Q: The target is a DUF4240 domain-containing protein from Lentzea, possibly just one domain of it: MLSALHRGHKPEDLPLLRFLAEQEALCRGNSQGLGEQAALAGFLLAEHRRPEDVWRHFAIKRANFDTGCAYDVEHLLAAGVAATVDHVRASDHPDRDEVLELLDLSLDEDDLEDWFEHRREWFGA

The starting design is a 67-residue minibinder: PPRFSDSPLSPAVVEAVLLYYASRAPGRLDWDDFRARYGPRFTDENLEALKRAFDEWLAREAARRRR

Folding the sequences together gives this model.
């Protein structure tokens, strides 16, 4: 069932996935850890590879201690390592410098693609 | 309010909506409440898909409690 679910990344799903991600960031004060529920919406949004969603992913990651540990930084990099860093550098977002520091990693584009493949297997297996 | 989508939701997205709603108030999968809050944001086709997912979830929960 889940393996079939990863084959249709419809742009029309973006408004709902963004809504779900934003709601997750707002409501994490009452949740312990990153549950299976939050992980799916975040990953589905990341699969759309839109650089502007770095801020939604960051809001989830910083929402509490548990999401800071468990919500992988690769969500923020979903549009590509270089593409995401370029987007953040060009931004006037209040969290710009904090995110640039967070993304100062030795992770490359191949590592990012391996992460996506592993996550697809996790949700599809 | 504007609809989230005029197109059929992918099954993964339907599942993500279900998981989201279930997690906000554990043990409160209330279709009438969901439809009242979010009904205008979905097409009738998507509401039917969401209703099926809610019913399947409730059936799985009932089966799990009997074990």
């Amino acid at each position: 069932m889940l393996s079939a679910l990863h084959r249709g990344h419809k742009p029309e799903d973006l408004p709902l996935l963004r809504f779900l991600a934003e709601q997750e960031a707002l409501c994490r004060g009452n949740s312990q850890g990153l549950g299976e529920q939050a992980a799916l919406a975040g990953f589905l949004l990341a699969e759309h590879r839109r650089p502007e969603d770095v801020w939604r992913h960051f809001a989830i990651k910083r929402a509490n201690f548990d999401t800071g540990c468990a919500y992988d930084v690769e969500h923020l990099l979903a549009a590509g390592v270089a593409a995401t860093v370029d987007h953040v550098r060009a931004s006037d977002h209040p969290d710009r410098d904090e995110v640039l520091e967070l993304l100062d990693l030795s992770l490359d584009e191949d590592d990012l693609e391996d992460w996506f493949e592993h996550r697809r297997e996790w949700f599809g297996a | 309010p504007p609809r989230f989508s005029d197109s059929p939701l992918s099954p993964a997205v339907v599942e993500a909506v279900l998981l989201y709603y279930a997690s906000r108030a554990p043990g409160r999968l209330d279709w009438d409440d969901f439809r009242a809050r979010y009904g205008p944001r979905f097409t009738d086709e998507n509401l039917e898909a969401l209703k099926r997912a809610f019913d399947e979830w409730l059936a799985r929960e009932a089966a799990r409690r009997r074990r």

How does it sit?

A: Its first helix lies against the target's Leu16, Leu17, Leu20, Leu40 and Ala41. The binder's Phe4, Tyr38 and Phe42 gather around target Leu16 and Phe19, and its opening loop passes target Glu12. All structures and outcomes here are computed from modelled interfaces, not measured.

Q: What does Ser5Thr+Ser10Arg+Val13Tyr+Phe42Ile do? Ser5 touches target Glu12, Ser10 grazes Gly8 and Asp13, Val13 meets Asp13, Leu16 and Leu17, and Phe42 meets Leu16.

A: This candidate is expected to be a much weaker binder. It sits differently, and of the new residues only Arg10 brushes the target. Tyrosine may be too bulky for position 13.

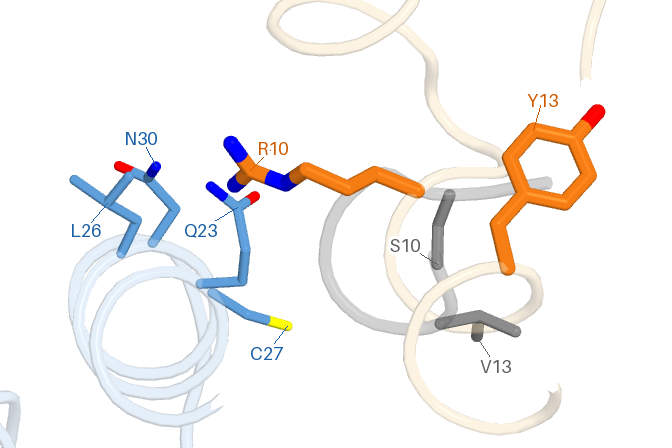
Ser10Arg and Val13Tyr near target Gln23, Leu26, Cys27 and Asn30, with the old binder overlaid on the new pose, old side chains gray, new ones orange and target residues blue. Only one of the repeated predictions is pictured each time, with dashes for its possible hydrogen bonds; the text follows the consensus of the predictions, so the two can differ.

Q: And Pro11Tyr+Ala16Val+Val17Met+Tyr38Asn? Pro11 has no stable contact, Ala16 rests on target Leu40 and Ala41, Val17 on Leu16, and Tyr38 on Phe19.

A: A much weaker binder is expected. The pose shifts: Tyr11 reaches target Cys27 and Met17 adds Leu20, but Val16 and Asn38 disengage. Valine may crowd a space that suits alanine.

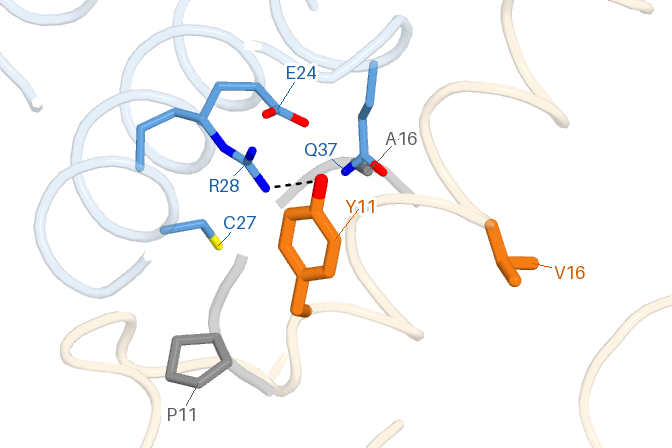
Pro11Tyr and Ala16Val near target Glu24, Cys27, Arg28 and Gln37, with the old binder superimposed.

Q: Ala12Arg+Val13Gly changes the residue against target Leu44 and its neighbor on Asp13, Leu16 and Leu17. What follows?

A: It is expected to bind far more weakly, with no reliable placement. Adding charge and removing a side chain probably both suit these leucines poorly.

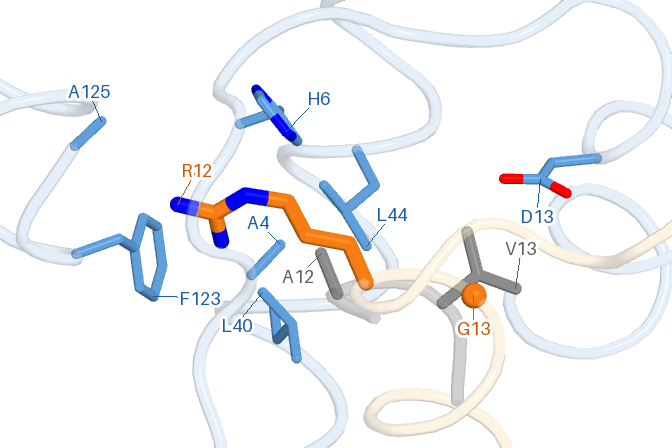
Ala12Arg and Val13Gly near target Asp13, Leu40 and Leu44.

Q: Ala12Ser+Val13Glu+Glu15Arg+Tyr38Asp alters those same positions, plus the contacts with target Leu40 and Phe19. How does it fare?

A: Expect a much weaker binder. In a shifted pose, Arg15 hydrogen-bonds to target Phe123's backbone, but Asp38 loses Phe19, and Glu13 sits beside target Asp13, where like charges probably repel.

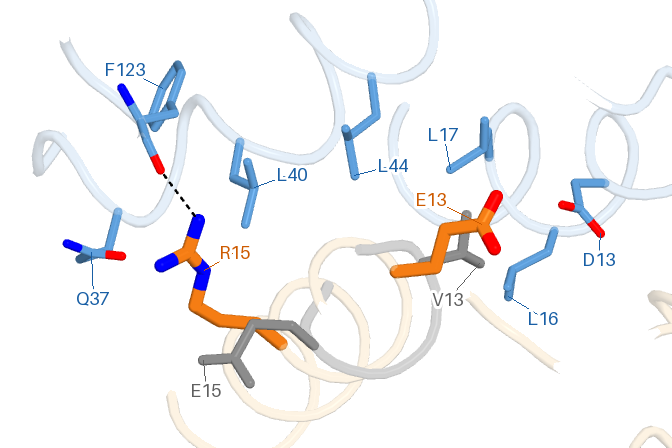
Val13Glu and Glu15Arg near target Asp13, Leu40 and Phe123.

Q: What about Val13Glu+Glu15Lys+Val17Ser+Arg24Ser? Val13 and Val17 share target Leu16, Glu15 lies on Leu40, and Arg24 skims Gln23 and Cys27.

A: This is expected to be far weaker, and its position is uncertain. Replacing both valines with polar residues likely spoils the helix's greasy face.

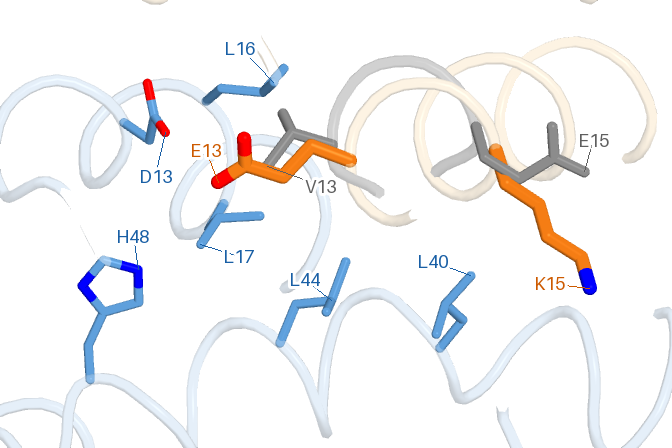
Val13Glu and Glu15Lys near target Asp13, Leu16 and Leu40.

Q: And Pro8Val+Leu9Phe+Glu15Tyr+Tyr38Gln? Pro8's backbone hydrogen-bonds to target Lys10, while the others touch Leu16, Leu40 and Phe19, respectively.

A: The prediction is a much weaker binder. Val8 and Phe9 keep their contacts, Tyr15 adds target Leu2, and Arg24 forms a salt bridge with Glu24. However, Gln38 leaves Phe19 and Ala16 leaves Ala41, so lost packing may outweigh the gains.

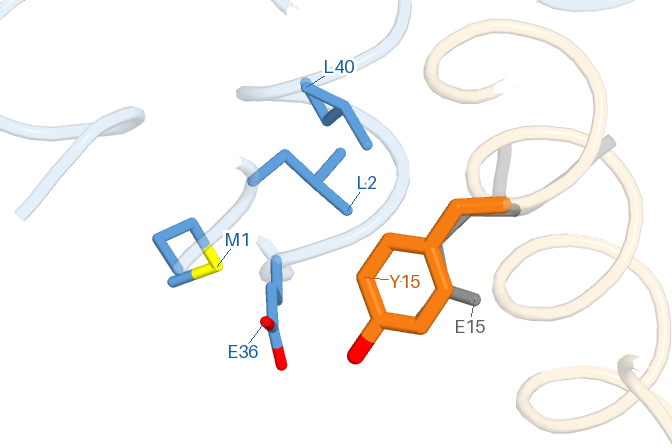
Glu15Tyr near target Met1, Leu2, Glu36 and Leu40.

Q: Glu15 and Ala16 both lie on target Leu40, and Ala16 also on Ala41. What does Glu15Lys+Ala16Tyr do?

A: Expected binding is far weaker, with no dependable pose. A ring probably cannot fit where alanine does, though the charge reversal could contribute.

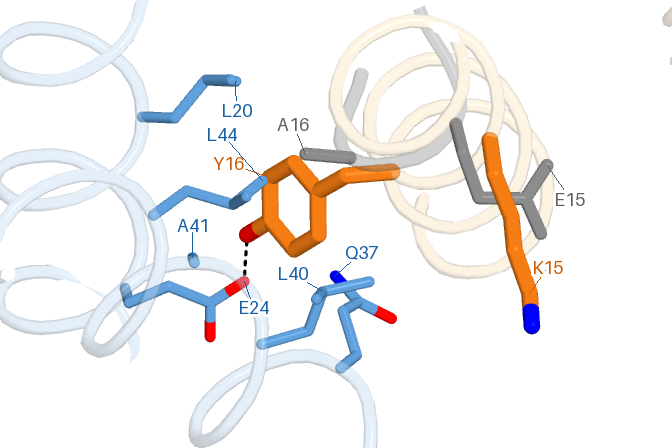
Ala16Tyr and Glu15Lys near target Leu20, Leu40 and Ala41.

Q: What of Phe4Met+Ser10Pro+Pro11Val+Arg24Ser? Phe4 covers target Leu16 and Phe19, while the others touch little or nothing.

A: It is expected to be a much weaker binder and has no settled placement. Losing the ring may matter, as may moving a proline at the helix's start.

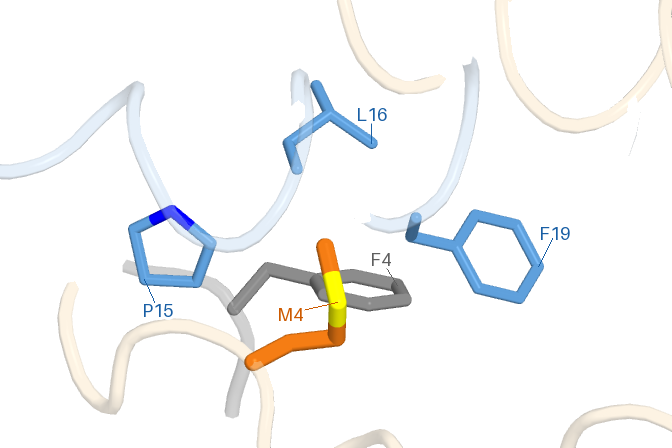
Phe4Met near target Pro15, Leu16 and Phe19.

Q: And Val13Ile+Tyr21Phe? Val13 meets target Asp13, Leu16 and Leu17, and Tyr21 has no lasting contact.

A: A weaker binder is expected. Ile13 keeps the same partners. Phe4 gains target Pro15 and Ser7 hydrogen-bonds to Glu12, while Pro8 loses Lys10 and Tyr20 loses Phe19. These exchanges don't clearly explain the decline.

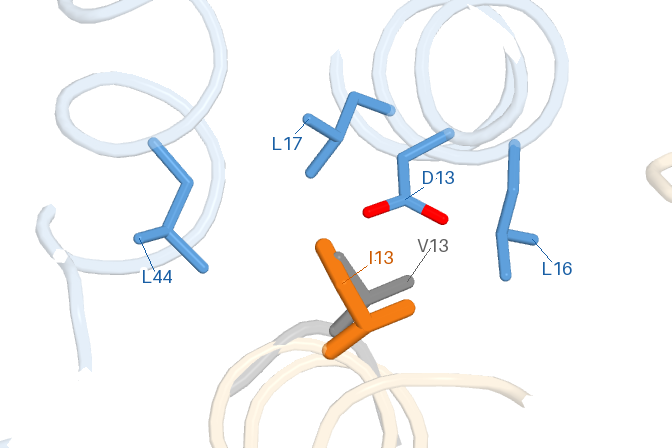
Val13Ile near target Asp13, Leu16, Leu17 and Leu44.

Q: How about Ala12Leu+Tyr20Val? Ala12 touches target Leu44, while Tyr20 lies against Phe19, Leu20 and Gln23, hydrogen-bonding to Gln23.

A: This candidate is expected to be a stronger binder and becomes the parent. Leu12 spans target Leu44 and Ala125, and Val20 keeps only Leu20. As the pose shifts, Val17 gains Leu20 and Arg24 hydrogen-bonds to Gln23, while Val13 loosens. More bulk at one end and less at the other may seat the helix better.

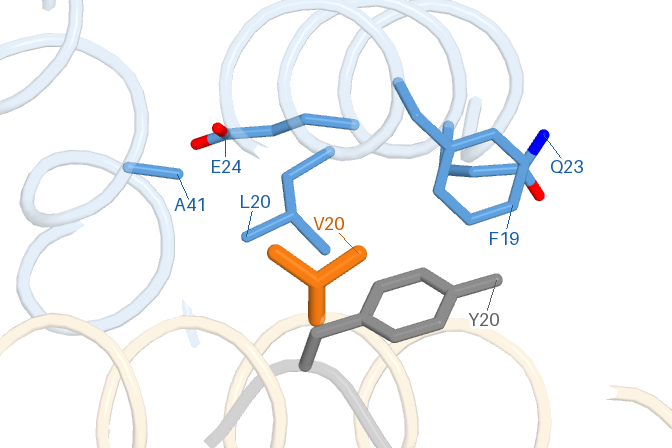
Tyr20Val near target Phe19, Leu20 and Gln23.

Q: From that parent, what does Val13Leu+Leu19Asn+Arg24Thr+Pro26Gly do? Val13 now only grazes target Asp13, Leu16 and Leu44. Leu19 meets Gln37 and Leu40, Arg24 meets Gln23 and Cys27, and Pro26 brushes Asn30.

A: A stronger binder is expected, so all four mutations carry forward into the new parent. Leu13 settles against target Asp13, Leu16 and Leu17. Asn19 keeps only Gln37, Thr24 and Gly26 touch little or nothing, and Leu9 slips from Leu16. Leucine's longer reach plausibly helps, though no candidate isolates it.

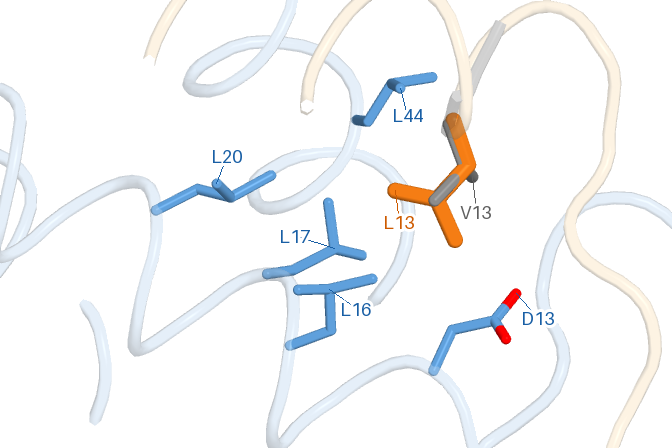
Val13Leu near target Asp13, Leu16 and Leu17.

Q: And Phe4Leu+Leu13Lys+Glu15Val+Tyr38Lys? Phe4 and Tyr38 share target Phe19, Leu13 covers Asp13, Leu16 and Leu17, and Glu15 touches Leu40.

A: It is expected to be much weaker, without a trustworthy pose. Removing both rings and placing charges against hydrophobic surface likely undermines the interface.

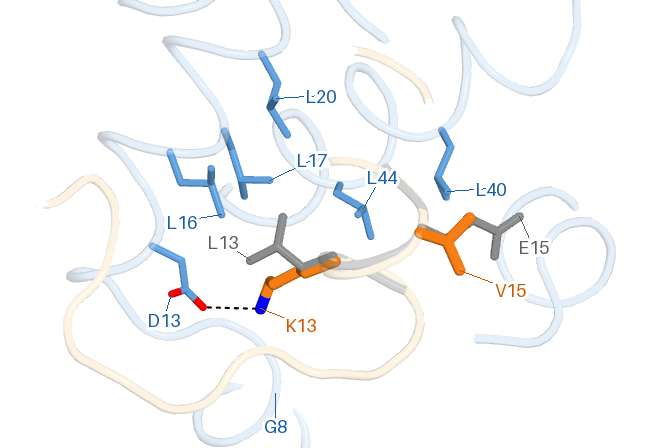
Leu13Lys and Glu15Val near target Asp13, Leu16, Leu17 and Leu40.

Q: Phe4Val+Leu12Gly shrinks the residues on target Leu16 and Phe19, and on Leu44 and Ala125. What happens?

A: Expect a far weaker binder. Val4 keeps its partners and adds a backbone hydrogen bond to target Leu16, and Thr24 and Tyr38 engage Gln23. But Gly12 loses contact, and the helix loosens from target Leu17, Leu40 and Ala41, suggesting that position 12 helps anchor it.

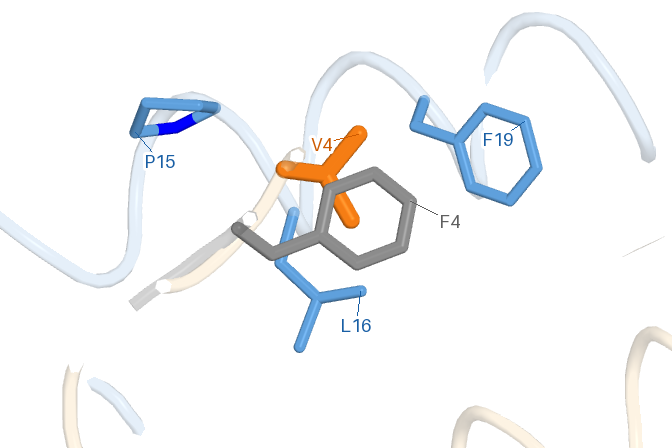
Phe4Val near target Pro15, Leu16 and Phe19.

Q: What about Ser5Leu+Asn19His? Ser5 hydrogen-bonds to target Glu12's backbone, and Asn19 touches Gln37.

A: Expected binding is about the same, and the parent stays. Leu5 trades the hydrogen bond for contact with target Asp13, and His19 keeps Gln37. Both positions seem tolerant, unless the effects cancel.

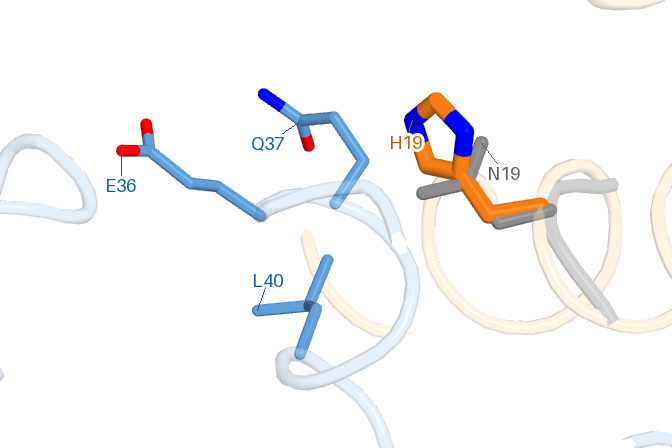
Asn19His near target Glu36, Gln37 and Leu40.

Q: And Phe4Asn+Leu9Glu+Val20Lys+Tyr38Pro? Phe4 covers target Leu16 and Phe19, Leu9 grazes Leu16, Val20 meets Leu20, and Tyr38 meets Phe19.

A: This one is expected to be a much weaker binder. It lies differently, with none of the new residues holding a contact. Polar side chains probably mismatch this surface, and proline may disturb the second helix.

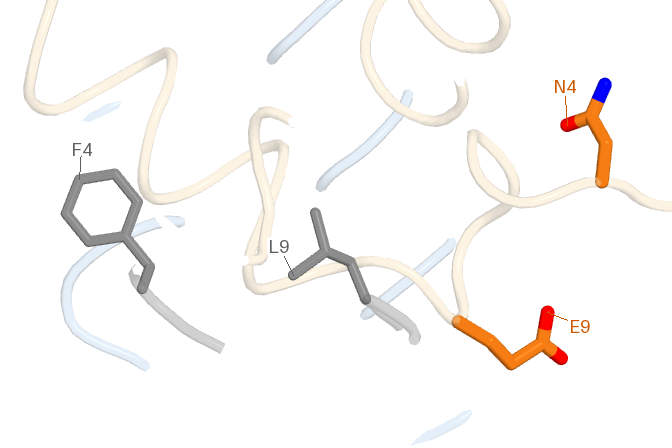
Phe4Asn and Leu9Glu, with the old binder overlaid on the new pose and no target residue near enough to draw.

Q: How does Phe4Ile+Val17Ala+Val20Ala+Thr24Leu fare? Phe4 and Val17 share target Leu16, both valines touch Leu20, and Thr24 skims Gln23 and Cys27.

A: Far weaker binding is expected, with no clear placement. The replacements are all nonpolar, but three are smaller and probably leave gaps.

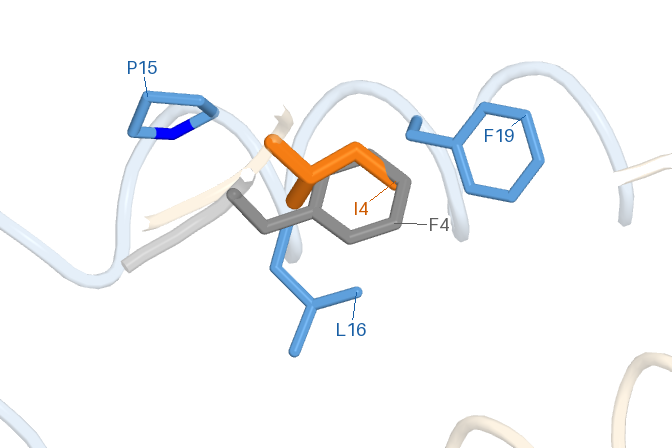
Phe4Ile near target Pro15, Leu16 and Phe19.

Q: What of Ser7Lys+Leu12Ala+Asn19Phe+Thr24Glu? Ser7 hydrogen-bonds to target Glu12, Leu12 spans Leu44 and Ala125, Asn19 touches Gln37, and Thr24 makes only glancing contact.

A: It is expected to be a weaker binder. Lys7 forms a salt bridge with target Glu12, Phe19 adds target Leu40, and Glu24 meets target Cys27. Ala12 no longer reaches Ala125, a loss that may outweigh these additions.

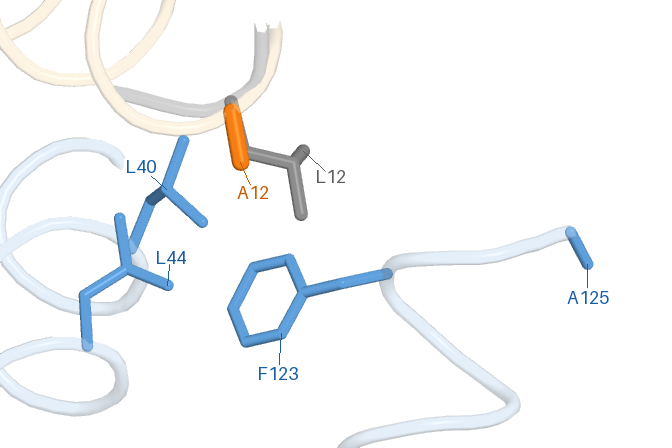
Leu12Ala near target Leu40, Leu44, Phe123 and Ala125.

Q: And Ser7Lys+Leu12Pro+Leu13Val+Leu58Glu? Ser7 bonds to target Glu12, Leu12 covers Leu44 and Ala125, Leu13 covers Asp13, Leu16 and Leu17, and Leu58 has no regular contact.

A: A weaker binder is expected. Lys7 touches target Glu12 without a salt bridge, Pro12 keeps only Leu44, Val13 retains its partners, and Leu9 regains Leu16. The shorter side chains at 12 and 13 may fill the site less well.

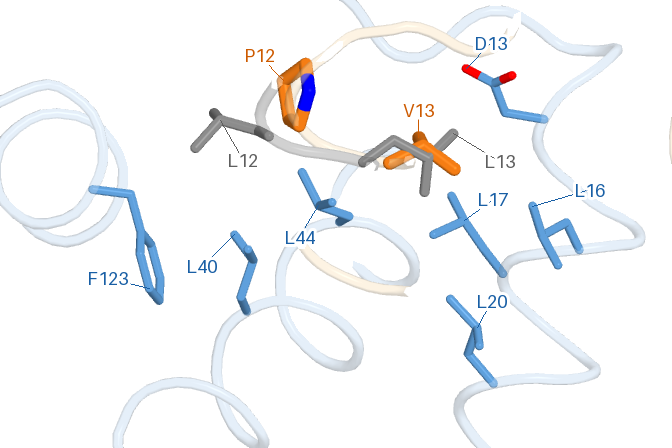
Leu13Val and Leu12Pro near target Asp13, Leu16, Leu17 and Leu44.

Q: Which design is best overall?

A: The one carrying Ala12Leu+Val13Leu+Leu19Asn+Tyr20Val+Arg24Thr+Pro26Gly, which is expected to be a much stronger binder than the start and has a confidently modelled interface. Its sequence is: PPRFSDSPLSPLLVEAVLNVYASTAGGRLDWDDFRARYGPRFTDENLEALKRAFDEWLAREAARRRR

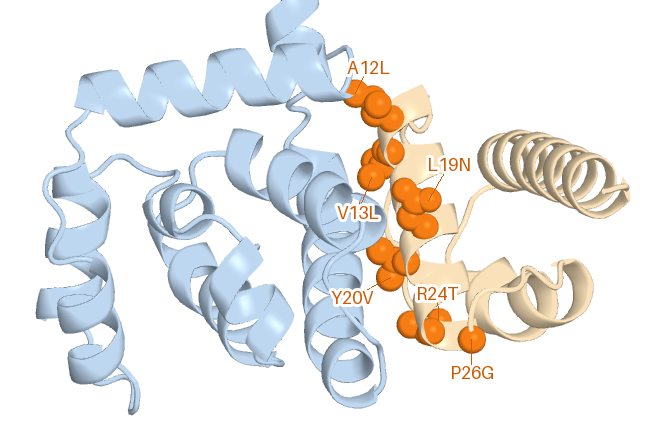
The final complex, target pale blue and binder pale orange, with side chains that differ from the start as orange spheres.

Q: What does this target want from a binder?

A: The predictions favor a closely fitted hydrophobic helix face: leucine at 12 against target Leu44 and Ala125, leucine at 13 against Leu16 and Leu17, a small alanine at 16 against Leu40 and Ala41, and valines at 17 and 20 against Leu20. They also favor keeping the binder's aromatic Phe4, Tyr38 and Phe42 around target Leu16 and Phe19. At the rim, Ser5 and Ser7 hydrogen-bond to target Glu12, and positions 5 and 19 appear adaptable.

Because mutations always come in groups, each preference is an inference. The predictions argue against charge or glycine at 12 and 13, bulk at 16, and giving up core packing for polar contacts at the edge.